# Side-chain replacements in a minibinder against a MurR/RpiR family regulator

The target is a DNA-binding MurR/RpiR family transcriptional regulator from Hyphomicrobiales.

Target sequence: MPQHIRNLGSPPTSFEELKRAIACRNVTFPLRVENVAKRVLAKPELIAFGSTTAIASDCGVSVSTVMRFVAHIGFHDIAEARTIFRSELCRRQNFGKPNP

Starting binder: PSPRARLLEFLAEVADQAADDGDADTDEFYDNMELVGRAAIDPNASVAEIGAAIRTFVRAYRNLRRRLRRRGRARGLLRPEEARRRLLRALRQL

In silico complex, binder last:
Amino acid sequence: MPQHIRNLGSPPTSFEELKRAIACRNVTFPLRVENVAKRVLAKPELIAFGSTTAIASDCGVSVSTVMRFVAHIGFHDIAEARTIFRSELCRRQNFGKPNP
Amino acid sequence: PSPRARLLEFLAEVADQAADDGDADTDEFYDNMELVGRAAIDPNASVAEIGAAIRTFVRAYRNLRRRLRRRGRARGLLRPEEARRRLLRALRQL
């Protein structure tokens, strides 16, 4: 039975685009990388403002696993990835929390 | 942009200066920055709680900048007094 692990070929332009890609299974994750994905979706401030060490600790994974998540969703480095999470936090402060 | 969004934008600006590639010297700085970010997005956090988080963050930033200066890596970093001034100005807009 083939295991289809899919990465994103280019980075999402927004937090909503990332959520949609995951929901539609356009990106899928290895087990430990999925732990990072779940945590940063639930708590975007973690990656928006936390260190790579803090992210790893909160997710129960290694720093290298955090960096694998960043690459897996198409970003070159964590600084690029942080942008969509910071933008989402700012959006929530301007327009309220996302509705389903 | 709302006052809380302005605070978050400035936090992001300061974070961009600190460079975070898993360097343990930055952990205290990011831990305290996360506390400010968390307080800023919390609708139940008071101005006093956010102010306390900012003061703790500025102390951590001062310590980080001092350590980076000893290693010759503080060039171009925002001074702690300026960071404090900008953060407290943003807080007053709340």
């Amino acid at each position: 039975m083939p295991q289809h692990i899919r990465n994103l070929g280019s980075p999402p332009t927004s937090f909503e685009e990332l959520k949609r890609a995951i929901a539609c299974r356009n990106v899928t994750f290895p087990l430990r990388v999925e732990n990072v994905a779940k945590r940063v979706l639930a708590k975007p401030e973690l990656i928006a403002f936390g260190s790579t060490t803090a992210i790893a600790s909160d997710c129960g994974v290694s720093v290298s696993t955090v960096m694998r998540f960043v690459a897996h969703i198409g970003f070159h480095d964590i600084a690029e990835a942080r942008t969509i999470f910071r933008s989402e936090l700012c959006r929530r402060q301007n327009f309220g929390k996302p509705n389903p | 942009p709302s006052p809380r969004a302005r605070l978050l934008e400035f936090l992001a600006e300061v974070a961009d200066q600190a460079a975070d590639d898993g360097d343990a010297d930055t952990d205290e700085f990011y831990d305290n920055m996360e506390l400010v970010g968390r307080a800023a997005i919390d609708p139940n956090a008071s101005v006093a709680e956010i102010g306390a988080a900012i003061r703790t963050f500025v102390r951590a930033y001062r310590n980080l900048r001092r350590r980076l200066r000893r290693r010759g890596r503080a060039r171009g970093l925002l001074r702690p007094e300026e960071a404090r001034r900008r953060l407290l100005r943003a807080l007053r807009q709340l």

Every structure here, and every call on whether binding rises, falls or holds, is computed rather than measured.

## Round 1: L8->V and I41->M

In the starting binder, L8 on helix 1 rests against target F49, L89 and C90, and I41 on helix 2 meets target E45 and L89. Predicted affinity: a steep decline from the start, which remains the current lead.

The variant has no reliable bound structure. Valine may be too short for that hydrophobic patch, though methionine could share the blame.

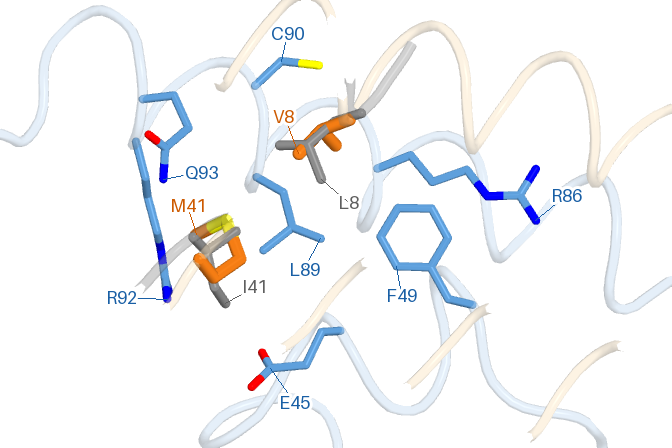
L8->V and I41->M near target E45, F49, L89 and C90, with old side chains gray, new ones orange and target residues blue. These views use one predicted model apiece and draw its polar contacts as dashes; some don't hold up in repeat predictions, and the text doesn't count them.

## Round 2: A12->E and A15->W

Both alanines sit on binder helix 1, where A12 lies against target R86 and A15 only grazes it. Modelled engagement of the target wanes sharply.

No convincing complex emerges. Glutamate beside arginine looks attractive, but there may be too little room for one or both larger side chains.

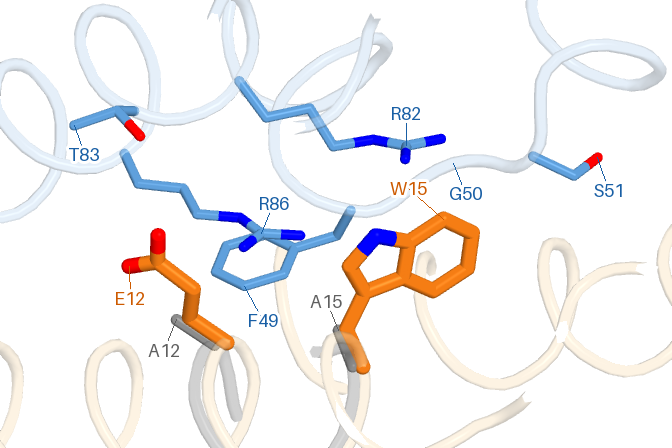
A12->E and A15->W laid onto the earlier design's pose, near target R82 and R86.

## Round 3: L8->F and Y30->F

Binder L8 contacts target F49, L89 and C90, while Y30 on helix 2 covers the target loop at G50 and S51. The short version: much worse binding is expected.

The binder cannot be placed with confidence. A rigid ring may crowd position 8, though the loss of the tyrosine hydroxyl could also matter.

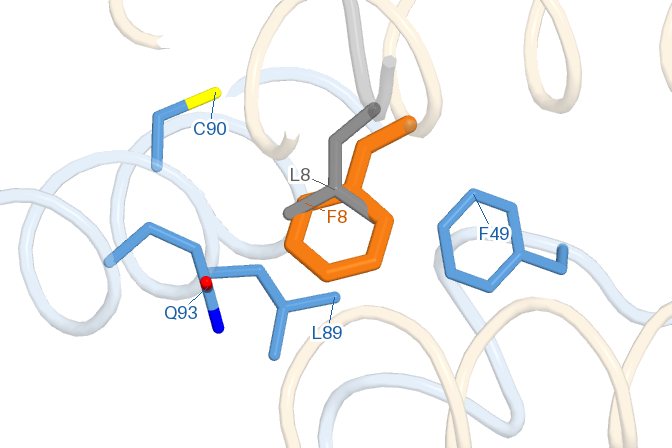
L8->F beside target F49, L89, C90 and Q93.

## Round 4: A5->M and E9->Y

On binder helix 1, A5 sits against target C90, and E9 brushes the same cysteine. I'd call this pair a heavy loser for predicted binding.

There is no trustworthy complex to inspect. My guess is that the added bulk holds the two helices apart.

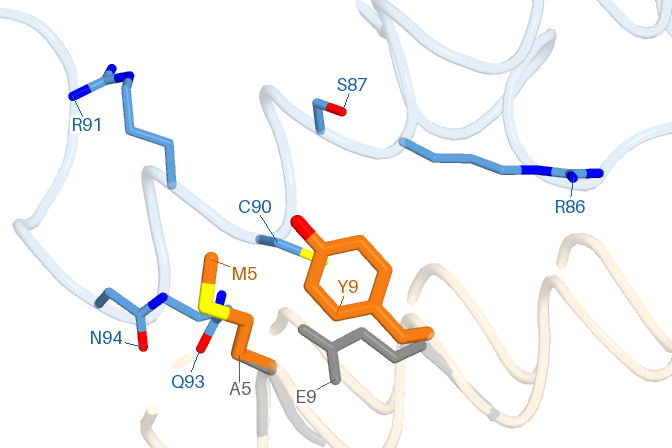
A5->M and E9->Y overlaid on the earlier pose, near target S87, C90 and N94.

## Round 5: L8->F and R38->K

Binder L8 occupies the target's F49, L89 and C90 patch. R38, on helix 2, touches target E45 and lies near the like-charged target K43. Predicted affinity: a large drop from the current lead.

The binding mode is uncertain. Lysine keeps the positive charge, so I suspect the phenylalanine shared with round 3.

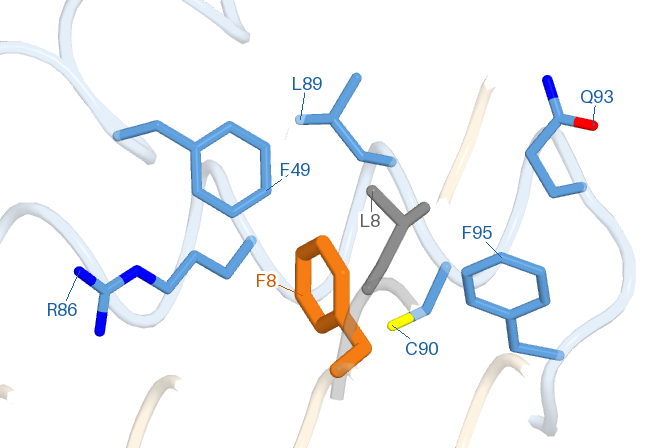
L8->F among target F49, R86, L89 and C90.

## Round 6: A12->E and Y30->F

Binder A12 meets target R86, and binder Y30 lies over target G50 and S51. Computed engagement falls off steeply.

No dependable arrangement is found. Each replacement has already appeared in a poorly performing pair, so their effects cannot be separated.

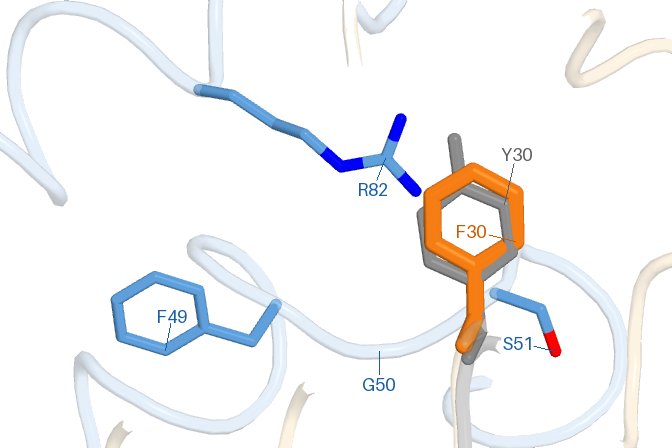
Y30->F near target F49, G50, S51 and R82.

## Round 7: G22->Q and Y30->N

G22, in a binder loop, skims target T52 and T53, while binder Y30 leans on target G50 and S51. In short, the prediction is far weaker binding.

The new contacts are unresolved. Asparagine may cover too little of the target loop, or losing glycine's flexibility may strain the binder's own loop.

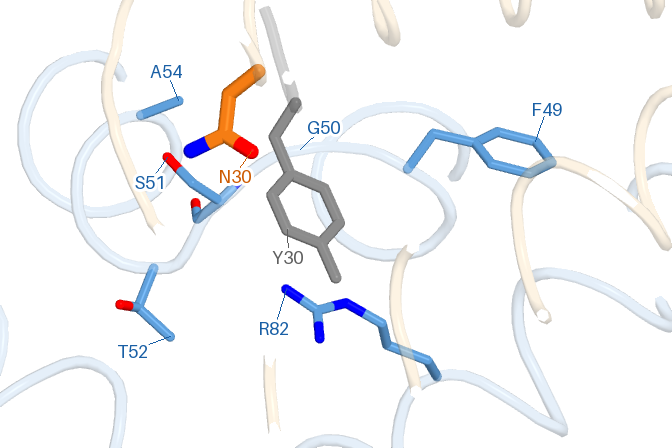
Y30->N superimposed on the earlier pose, beside target G50, S51 and R82.

## Round 8: L8->T and D31->E

Binder L8 nestles against target F49, L89 and C90, and D31 on helix 2 just reaches target A54. I'd rate this a loser for modelled binding, by a wide margin.

The variant finds no clear placement. Threonine is shorter and more polar than leucine, plausibly a poor match for this greasy surface, but it is not tested alone.

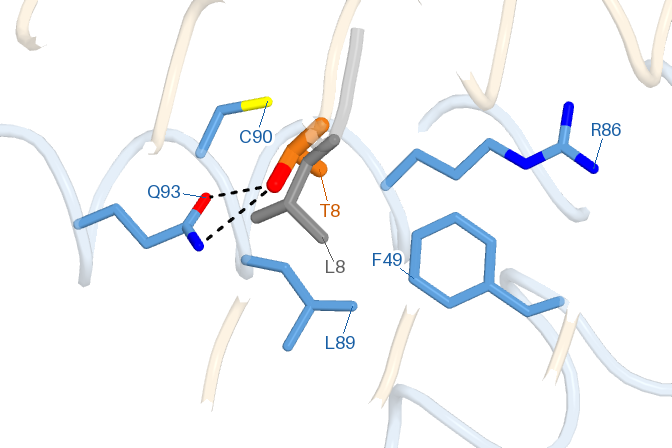
L8->T facing target F49, L89 and C90.

## Round 9: F10->V and M33->L

F10 on binder helix 1 has no lasting target contact, while M33 on helix 2 presses on target F49. Predicted affinity: a large improvement, and both replacements enter the current lead.

Binder L33 keeps the F49 contact, while binder I41 loses target L89. Leucine, being less flexible than methionine, may pay less to settle against the ring, and V10 may alter the binder's internal packing. The contacts alone don't explain so large a gain.

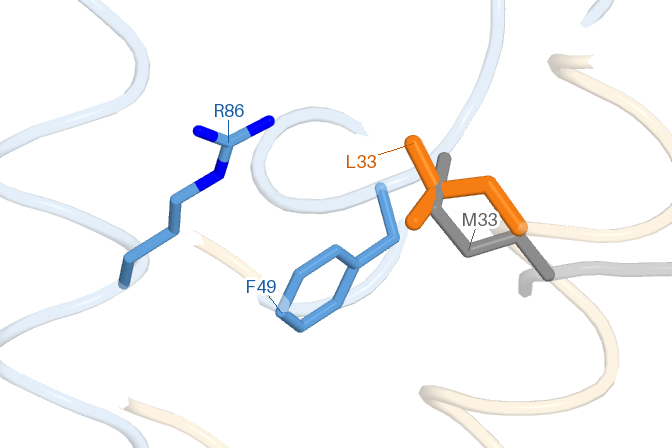
M33->L beside target F49 and R86.

## Round 10: L8->G and I41->L

In the current lead, L8 still touches target F49, L89 and C90, and I41 touches target E45. Engagement in the model weakens drastically.

No credible bound structure results. Glycine removes the side chain and tends to destabilize helices, making it the likelier culprit.

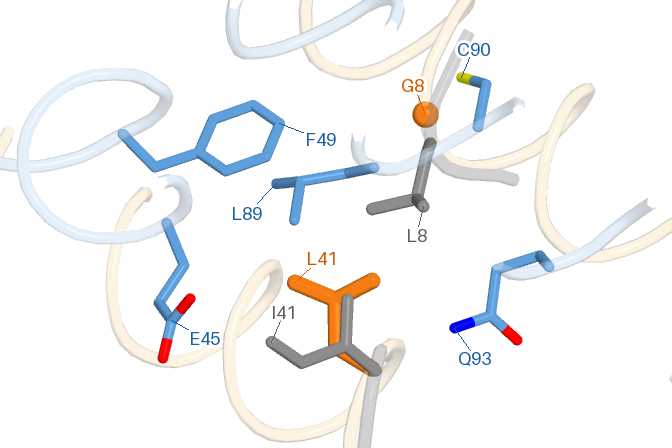
L8->G and I41->L placed on the earlier pose, near target E45, F49, L89 and C90.

## Round 11: E34->A and E81->D

E34 on binder helix 2 lies against target F49 and G50, with a backbone-to-backbone hydrogen bond to F49. Binder E81, on helix 4, makes no consistent target contact. The short version: better predicted binding, and both replacements carry forward.

A34 only brushes F49 and G50, and binder R38 loses its packing and salt bridge with target E45. Lost contacts don't account for a gain, but perhaps helix-friendly alanine avoids partly burying a charge against the target.

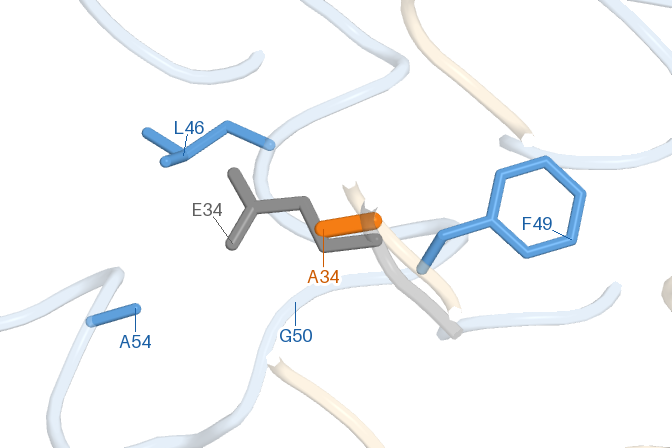
E34->A near target L46, F49, G50 and A54.

## Round 12: D16->E and D20->P

D16 on binder helix 1 forms a salt bridge with target R86. Binder loop residue D20, paired with target R82 in the starting design, has no stable partner in the current lead. I'd call this a winner for predicted binding, and it becomes the current lead.

E16 scarcely reaches R86, and P20 has no regular target contact. Elsewhere, binder D31 gains a hydrogen bond to target S51, and binder I41 regains target L89. Proline may stiffen the loop and help seat helix 2, though either replacement could be responsible.

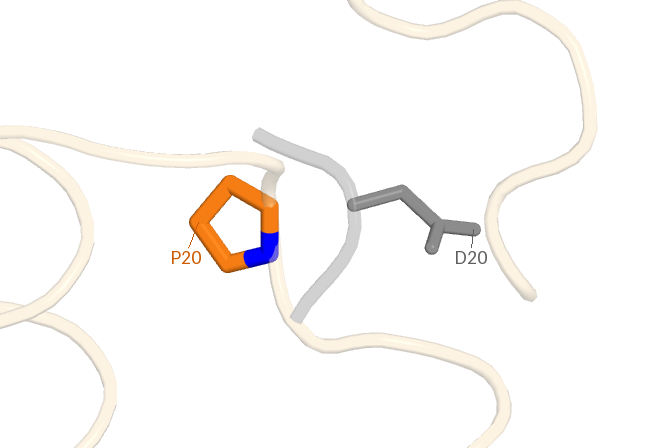
D20->P with the old binder laid onto the new pose and no target residue close enough to draw.

## Round 13: P1->T and Y30->R

The binder's N-terminal P1 grazes target N94, and its Y30 now rests on target G50, S51 and R82. Predicted affinity: no real departure from the current lead, which stays.

T1 grazes N94 too. R30 keeps the S51 contact but approaches the positive target residues R82 and R86. Salt bridges from binder E16 to target R86 and binder R38 to target E45, plus binder A34 packing against target F49, may offset that repulsion.

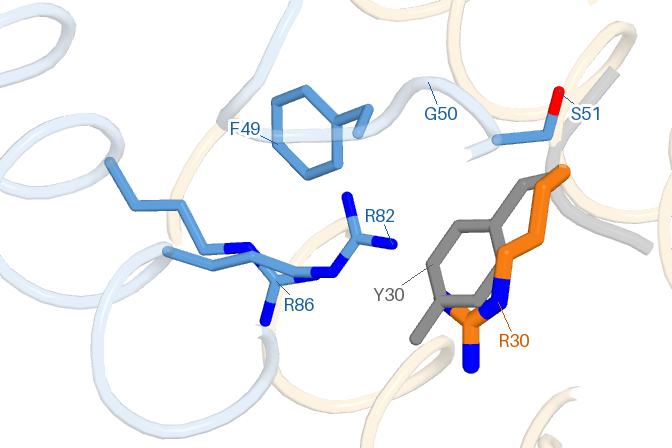
Y30->R near target S51, R82 and R86.

## Round 14: L8->I and L11->K

Both leucines on binder helix 1 contact target F49, and L8 also meets target L89 and C90. Predicted engagement drops severely.

The complex cannot be modelled reliably. Lysine would bring a charge to a hydrophobic contact, and isoleucine's branching near the backbone may fit poorly.

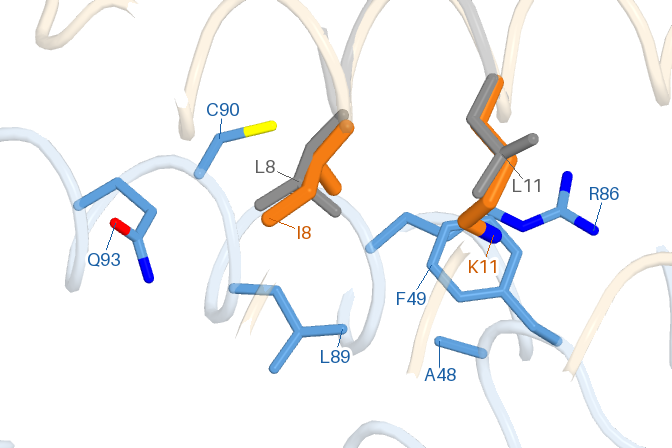
L8->I and L11->K overlaid on the earlier pose, around target F49, L89 and C90.

## Round 15: Y30->W and A34->D

Binder Y30 covers target G50, S51 and R82, while binder A34 lightly touches target F49 and G50. In brief, expect much worse binding.

W30 keeps those contacts and adds F49, and D34 presses against F49 and G50. However, the hydrogen bonds from binder D27 and D31 to target T53 and S51 disappear, as does binder I41's contact with target L89. The extra bulk or charge may push helix 2 out of position.

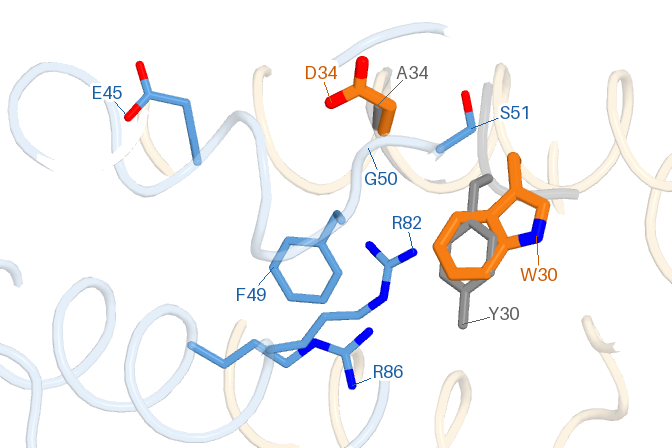
Y30->W and A34->D beside target F49, G50, S51 and R82.

## Round 16: E9->L and A34->S

Binder E9 makes glancing contact with target C90, as binder A34 does with target F49 and G50. I'd call this neutral for computed binding, so the current lead stands.

L9 now packs against C90, and S34 keeps alanine's light touch. Binder Y30 adds contact with target F49 and a hydrogen bond to target R86, with no evident net benefit. Serine is probably small enough to fit.

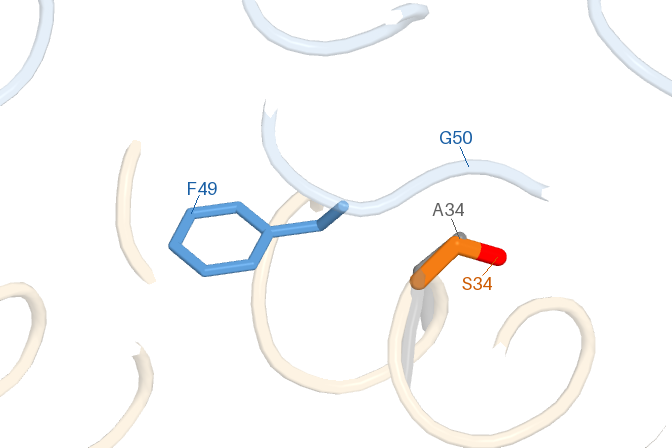
A34->S next to target F49 and G50.

## Round 17: L11->Q and A34->Y

Binder L11 leans on target F49, and binder A34 skims target F49 and G50. Predicted affinity: far below the current lead.

Q11 still meets F49. Y34 hydrogen-bonds to target K43 and spreads over target E45, L46, F49 and G50, while binder I41 loses target L89. Tyrosine may act as a wedge, and polar glutamine may be a poorer partner for the F49 ring.

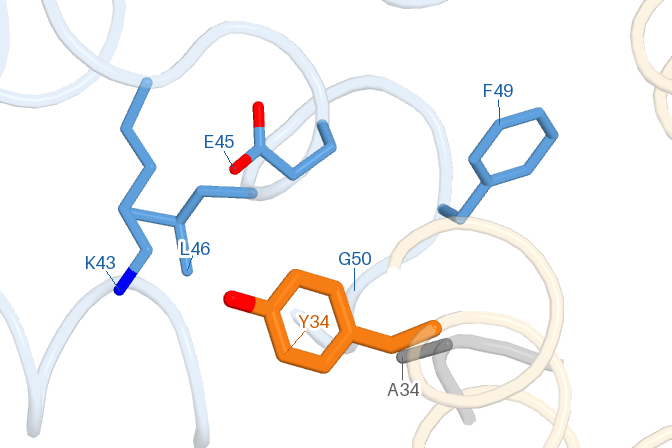
A34->Y among target K43, E45, L46, F49 and G50.

## Round 18: L11->I and A12->E

These neighbors on binder helix 1 touch target F49 and R86, respectively. Modelled engagement fades sharply.

Both contacts survive, but E12 forms no salt bridge with R86. Binder A5, L33 and I41 lose their packing against target C90, F49 and L89, respectively. Binder D27 gains a hydrogen bond to target T52, and binder A34 settles against target F49. This suggests a shifted binder, with E12 a suspect given rounds 2 and 6.

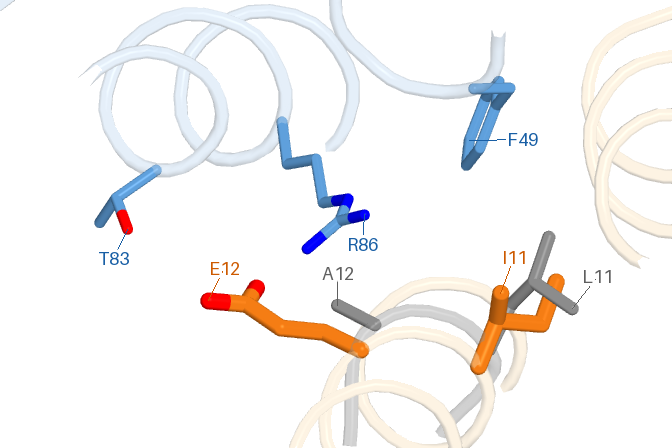
L11->I and A12->E near target F49, T83 and R86.

## Round 19: A34->D and R38->E

On binder helix 2, A34 just reaches target F49 and G50, and R38 brushes target E45. The short version: far poorer predicted binding.

No well-defined complex appears. The added negative charges may repel E45, and aspartate at position 34 may be costly to bury, consistent with round 15.

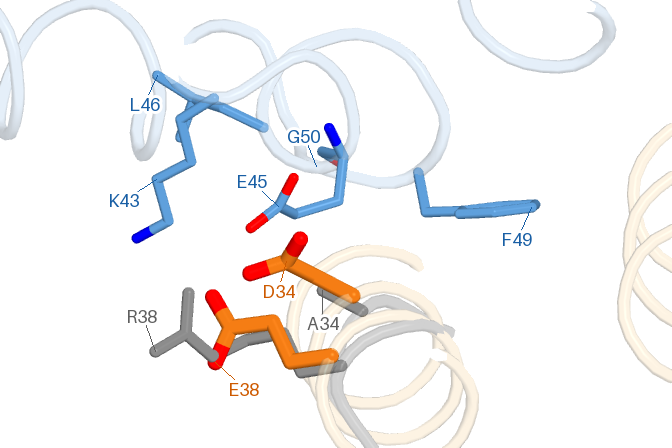
A34->D and R38->E near target K43, E45, F49 and G50.

## The overall best design

The round 12 variant ranks highest, with a confidently modelled interface and far better predicted binding than the start. It carries F10->V, D16->E, D20->P, M33->L, E34->A and E81->D.

Final binder: PSPRARLLEVLAEVAEQAAPDGDADTDEFYDNLALVGRAAIDPNASVAEIGAAIRTFVRAYRNLRRRLRRRGRARGLLRPDEARRRLLRALRQL

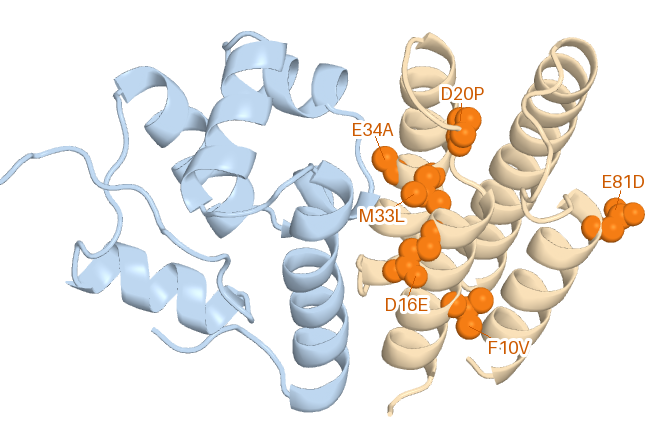
The whole final complex, with the target pale blue, the binder pale orange and side chains that differ from the start as orange spheres.

## What this target wants from a binder

The predictions favor a hydrophobic center: binder leucines 8, 11 and 33 around target F49, with L8 also reaching target L89 and C90, and binder I41 against target E45 and L89. Every variant replacing L8 or L11 fares far worse, although replacements always come in pairs, so single-position preferences are inferences.

Around that center, the models prefer small binder residues: alanine at 5 against target C90, alanine at 12 against target R86, and alanine or serine at 34 beside target F49 and G50.

At the edges, the favored design hydrogen-bonds through S2 to target Q93 and N94, through D27 to target T53 and through D31 to target S51, while its R4 lies against target Q93. Binder Y30 covers target G50, S51 and R82, and arginine there is tolerated in one pairing.

The predictions argue against reshaping the central leucines or making them polar, enlarging binder positions 5 and 12, and putting acidic or bulky residues at 34. They also give little reason to chase extra contacts or salt bridges, especially at the expense of the packing around target F49 and L89.